User: The target is leucine-responsive regulatory protein: MILDETDKKILRLLQEDAHVTLKDIANQINLSLTPVHDRVKRLEKEGIIEKYVSILNKKKLGKNLTVYCQVTLNKQTYDVSEAFNQAVLNLPEVVECNFVSGNFDYMLKIILPDMESYHNFHQKKLSVLPAVSTINTVFVISEIKSTTVIAI

The starting minibinder is: SKSLKDKVMEKLGEMDAFLEKLGGGKYSLKRPLSDSSYDLLITFLEQLRAVVENNRSQFGDALDAILAEINAQIAFLKEKKAQ

Co-folded model of the target and the binder:
Amino acid sequence: MILDETDKKILRLLQEDAHVTLKDIANQINLSLTPVHDRVKRLEKEGIIEKYVSILNKKKLGKNLTVYCQVTLNKQTYDVSEAFNQAVLNLPEVVECNFVSGNFDYMLKIILPDMESYHNFHQKKLSVLPAVSTINTVFVISEIKSTTVIAI
Amino acid sequence: SKSLKDKVMEKLGEMDAFLEKLGGGKYSLKRPLSDSSYDLLITFLEQLRAVVENNRSQFGDALDAILAEINAQIAFLKEKKAQ
């Protein structure tokens, strides 16, 4: 799928604020409403626009702690990895889980209110995941940049 | 946005509040934690200390007090883990 420059302009605007109207998009890029509407529908149908979601303010929701967990499994068989993957998918506190290259197997991103909640989560839910050998926690002190925007 | 000093002090204050809940007062515990619990809390404080040490100029007059508090909490947790 090749994006033309008009498609890219539309996507840049939508990535900044999905509430921007198609009329406002059309005005900003000097097109009428119909071609903008048709392009957005095509971008949705082709899966370039995957979905629309709200981005929530973590701090206003009291979710003030972000951590990364480096997890090593004691065995790297398909069945062991699949059991781990399925268990993590059921943990809503885990917002990212990636199988990674390097000296550990998985990198998890976890968002929680505070150190007390993480201590409880670590002991009761994280340490009991299938086949876990080690968990190394890295605490985010300052979030410099966090964006869903993809440069195009 | 908050300065690095403000963010570190916020995290240290959260740790201080958590430790108070675990004990009957500052630097006390009503019951022992597991080894992994001690390690988790010590790791948090050691990482926080490293941030402060690597960024000393950003802490000004508060530097010595912040490091002393972090070191006191680490020493307390290490002592309790050894018991």

Expert: Every structure and outcome here reflects a computer prediction of the interface rather than a laboratory measurement.

User: The binder's Lys11, in helix 1, hydrogen-bonds to the backbone of target Asn64. What does p.Lys11Leu do?

Expert: Predicted binding is about the same, so the starting design remains the template. Leu11 rests against target Ile141, and this hydrophobic contact may offset the lost hydrogen bond.

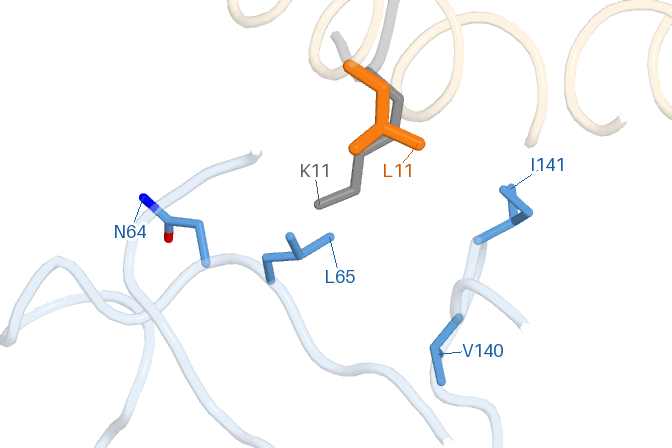
The p.Lys11Leu site, with the old side chain in gray, the new in orange, and target Asn64, Leu65, Val140 and Ile141 in blue. These views use one predicted model apiece and draw its polar contacts as dashes; the description keeps to bonds found in a majority of the models.

User: In binder helix 2, Ser37 hydrogen-bonds to target His119 and Gln123 and lies against that histidine. How does p.Ser37Lys fare?

Expert: It is predicted to bind more weakly. No reliable binding arrangement emerges, so the idea that lysine is too long for this spot is only an inference.

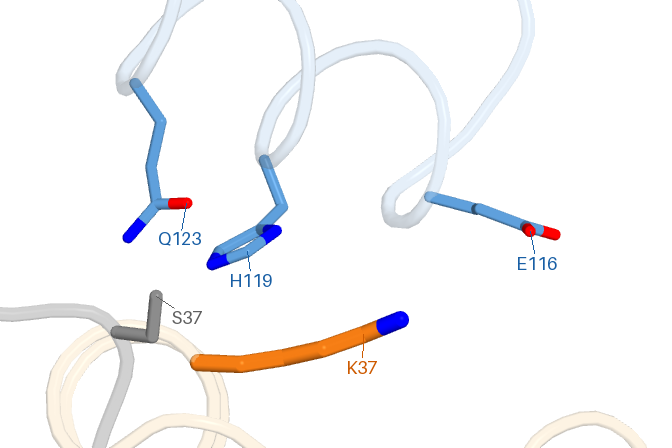
The p.Ser37Lys site with target Glu116, His119 and Gln123.

User: And p.Ser37Asn, at that same serine?

Expert: This is also a poorer predicted binder, again with an uncertain placement. Serine's small hydroxyl may fit where even a modest amide cannot.

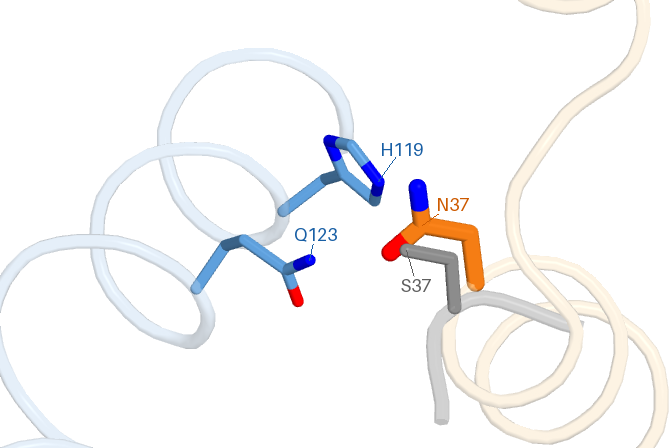
The p.Ser37Asn site with target His119 and Gln123.

User: Binder Leu41, in helix 2, only grazes target Met115. What about p.Leu41Phe?

Expert: The variant is predicted to bind more tightly and becomes the template. Phe41 meets target Met115 and His119, probably filling space that leucine leaves open. Binder Glu14 now touches target Met115 and hydrogen-bonds to its backbone, and binder Ala17 reaches target Glu116. Meanwhile, binder Lys21 loses its salt bridge to Glu116, and binder Leu40 leaves Met115.

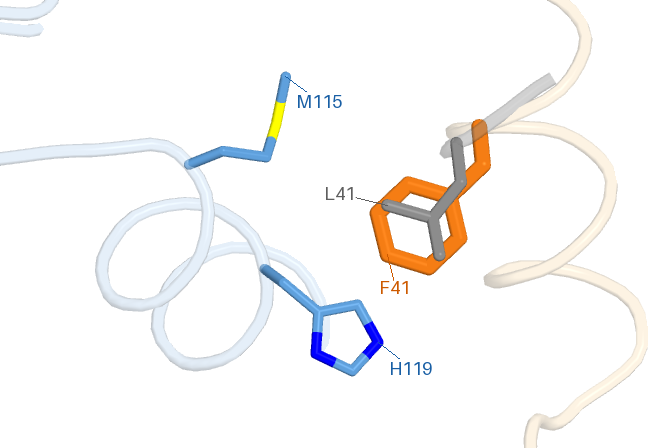
The p.Leu41Phe site with target Met115 and His119.

User: Glu20, in the binder's first strand, has no lasting contact with the target. Does p.Glu20Asp matter?

Expert: It is computed to be unfavorable. Asp20 makes no lasting contact either, but binder Glu14 and Ala17 lose their new interactions while the Lys21 salt bridge returns. The effect appears indirect, perhaps a shift in how the binder sits.

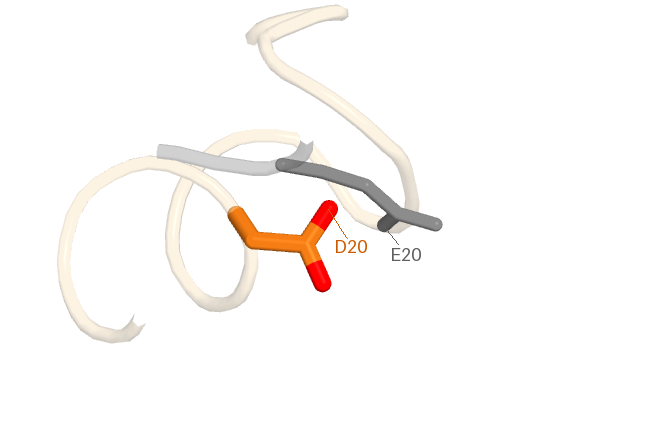
The p.Glu20Asp site, with the old binder overlaid on the new pose and no target residue near enough to draw.

User: Binder Phe18, in helix 1, lies against target Met115, Glu116 and His119. What happens with p.Phe18Thr?

Expert: The variant is predicted to bind more weakly. Thr18 keeps no steady hold on the target, probably being too short to replace the ring. Binder Glu14 also sits near target Asp114, bringing two negative charges together.

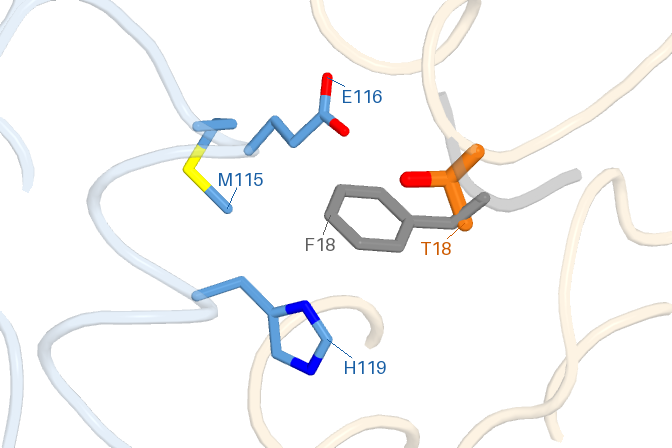
The p.Phe18Thr site with target Met115, Glu116 and His119.

User: In helix 1, binder Lys7 touches and hydrogen-bonds to target Ser142, while binder Glu14 touches target Asp114 and Met115 and bonds to the latter's backbone. How about p.Lys7Asn + p.Glu14Gln?

Expert: The pair is computed to be roughly neutral, and the template stays. Asn7 keeps the Ser142 bond and touches target Ile141, while Gln14 preserves glutamate's contacts. Binder Lys11 trades its Asn64 bond for contact with target Leu65. Position 14 apparently needs no charge to make its contacts.

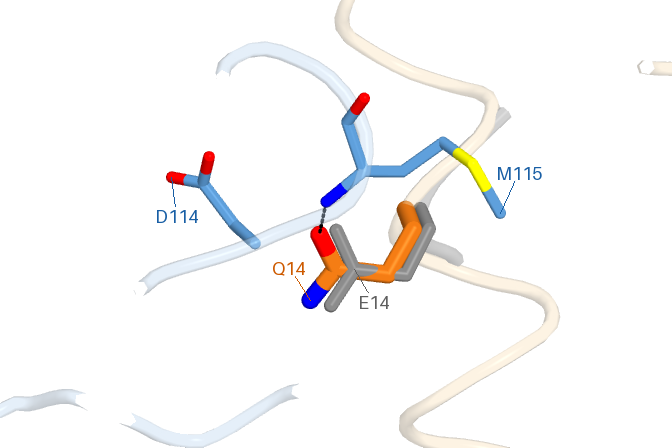
The p.Glu14Gln site with target Asp114 and Met115.

User: The template's Lys11 still bonds to the backbone of target Asn64. What does p.Lys11Val give?

Expert: A poorer predicted binder. Valine touches target Ile141 just as leucine does, so the contacts alone don't explain the difference. Its shorter reach or lower helix propensity may matter.

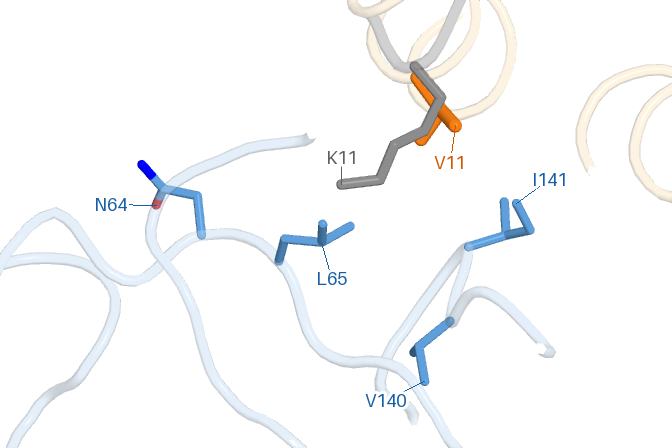
The p.Lys11Val site with target Asn64, Leu65, Val140 and Ile141.

User: In binder helix 2, Phe44 sits against target Met115 and Phe139, and Leu48 brushes target Ile141. What comes of p.Phe44Met + p.Leu48Lys?

Expert: This variant is predicted to bind far more weakly. Met44 retains only Phe139, and Lys48 has no stable partner. Binder Glu14 loses Met115 and binder Ala17 loses target Glu116, although binder Leu12 gains Phe139 and Ile141 and binder Leu40 regains Met115. Removing the ring or putting a charge near a hydrophobic patch could each be responsible.

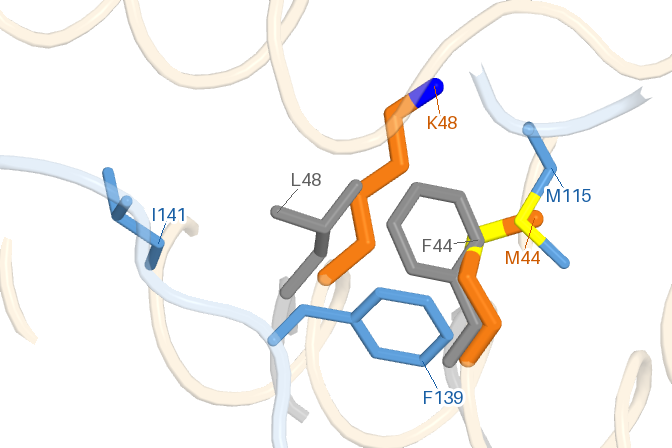
The p.Phe44Met + p.Leu48Lys sites with target Met115, Phe139 and Ile141.

User: What about p.Glu14Lys, where the binder's glutamate touches target Asp114 and Met115 and bonds to the Met115 backbone?

Expert: It is computed to be strongly unfavorable, and the binder cannot be placed with confidence. Lysine might seem to suit nearby Asp114, but its side chain cannot accept a backbone hydrogen bond as glutamate and glutamine can, which may be the problem.

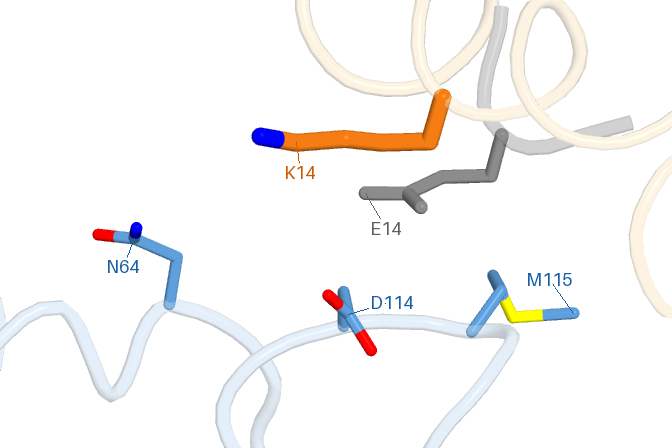
The p.Glu14Lys site with target Asn64, Asp114 and Met115.

User: And p.Phe44Tyr, changing the binder ring that meets target Met115 and Phe139?

Expert: Predicted binding is essentially unchanged, so Phe44 stays. Tyr44 keeps both contacts, suggesting that the hydroxyl is tolerated. Binder Leu40 regains Met115, while binder Glu14 comes close to the like charge of target Asp114.

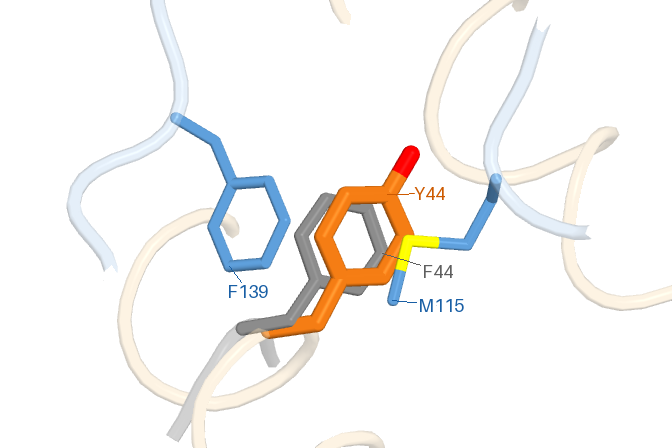
The p.Phe44Tyr site with target Met115 and Phe139.

User: Binder Lys11 and Glu14 bond to the backbones of target Asn64 and Met115, respectively. How does p.Lys11Leu + p.Glu14Gln fare?

Expert: It is a better predicted binder and becomes the template. Leu11 exchanges the Asn64 bond for contact with target Ile141. Gln14 still touches target Asp114 and Met115 and keeps the backbone bond. Hydrophobic contact and one less negative charge beside Asp114 may add up. Both mutations appear in earlier neutral variants, in other backgrounds, so neither can take the credit alone.

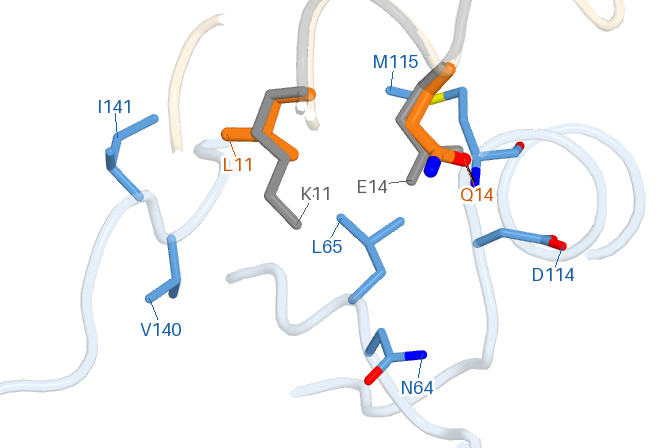
The p.Lys11Leu + p.Glu14Gln sites with target Asn64, Leu65, Asp114, Met115, Val140 and Ile141.

User: Binder Ala17, in helix 1, touches target Glu116, and binder Ser37 bonds to target His119 and Gln123. What does p.Ala17Leu + p.Ser37Asp do?

Expert: It makes a far poorer predicted binder. Leu17 still touches Glu116, and Asp37 keeps His119 but loses Gln123. Binder Leu40 gains target Met115, and binder Gln47 bonds to the backbone of target Phe139. The lost Gln123 bond would fit the other results at position 37, though leucine's bulk could also contribute.

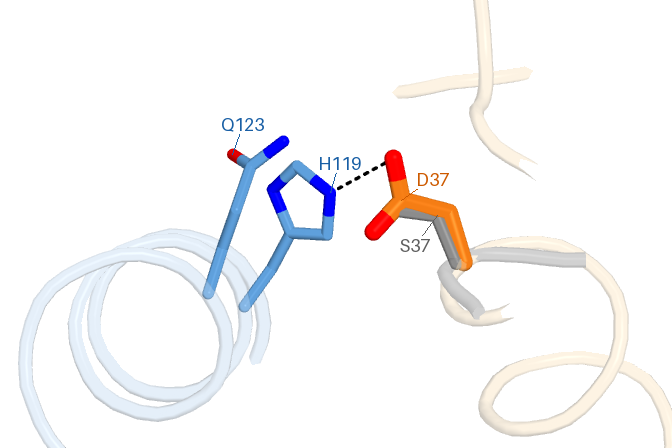
The p.Ser37Asp site with target His119 and Gln123.

User: What happens to binder Phe44, against target Met115 and Phe139, with p.Phe44Trp?

Expert: The mutation is computed to be unfavorable. Trp44 touches the same two residues, so the contacts offer no explanation. The larger ring may fit less comfortably than phenylalanine or tyrosine.

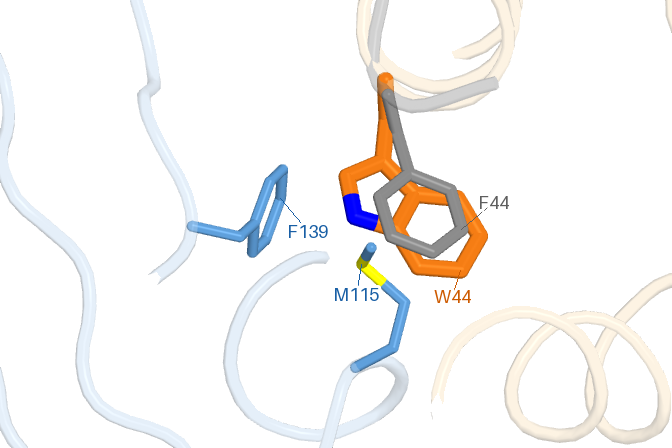
The p.Phe44Trp site with target Met115 and Phe139.

User: How about p.Ser37Tyr + p.Leu48Ile, replacing the binder serine that links target His119 and Gln123 and the leucine that skims target Ile141?

Expert: The variant is predicted to bind more weakly. Tyr37 leans on His119 without either hydrogen bond, and Ile48 still only skims Ile141. The binder's Ala17, Phe18 and Ser34 lose target Glu116, His119 and Gln123, respectively, while its Ser36 bonds to His119 and its Leu40 gains target Met115. Tyrosine's bulk plausibly drives this rearrangement, but its effect is not isolated.

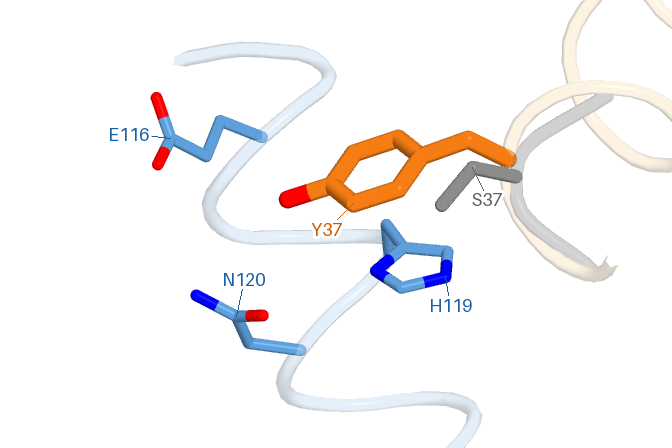
The p.Ser37Tyr site with target Glu116, His119 and Asn120, with the old binder overlaid on the new pose.

User: Leu33, in a binder loop, makes only glancing contact with target His119. What does p.Leu33Tyr do?

Expert: It is predicted to bind more tightly and becomes the template. Tyr33 settles against His119, probably offering the histidine a broader surface. Binder Leu40 gains target Met115, and binder Gln47 bonds to the backbone of target Phe139. Binder Arg31 loses a salt bridge with target Glu116, and binder Phe41 leaves Met115.

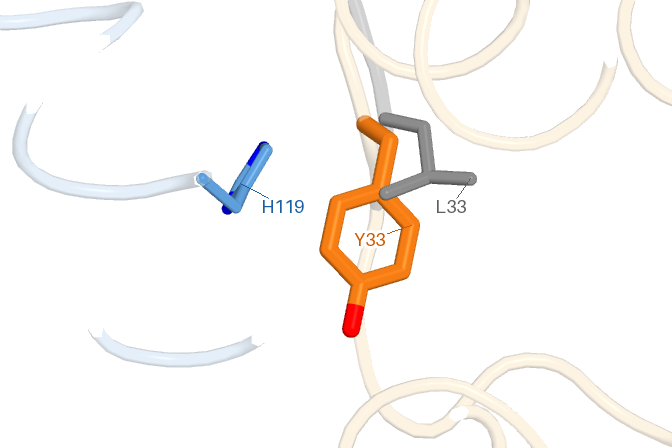
The p.Leu33Tyr site with target His119.

User: Which design is best overall?

Expert: The one carrying p.Lys11Leu + p.Glu14Gln + p.Leu33Tyr + p.Leu41Phe. It is predicted to bind far more tightly than the start, with a confidently modelled interface.

Its sequence is: SKSLKDKVMELLGQMDAFLEKLGGGKYSLKRPYSDSSYDLFITFLEQLRAVVENNRSQFGDALDAILAEINAQIAFLKEKKAQ

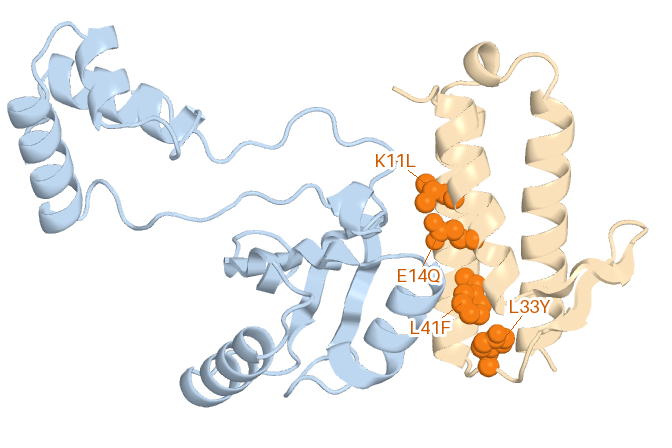
The whole final complex, with the target in pale blue, the binder in pale orange, and side chains that differ from the start as orange spheres.

User: What does this target want from a binder?

Expert: The predictions favor aromatic and hydrophobic cover over target Met115, His119 and Phe139. The binder's Phe18, Tyr33, Leu40 and Phe41 gather around His119, while its position 44 spans Met115 and Phe139, best as phenylalanine or tyrosine. Binder Leu11 and Val51 cover target Ile141.

They also favor well-fitted hydrogen bonds over the salt bridges to target Glu116, which improved variants give up. Binder Ser37 bonds to target His119 and Gln123, with binder Ser34 and Ser36 also holding Gln123. Binder Gln14 and Gln47 engage the target backbone at Met115, Thr137 and Phe139, and binder Lys7 bonds to target Ser142.

On the binder, the predictions argue against larger residues at 37, lysine at 14, threonine at 18, tryptophan at 44, valine at 11, and methionine at 44 paired with lysine at 48. Even aspartate at 20, which has no lasting target contact, is computed to be unfavorable.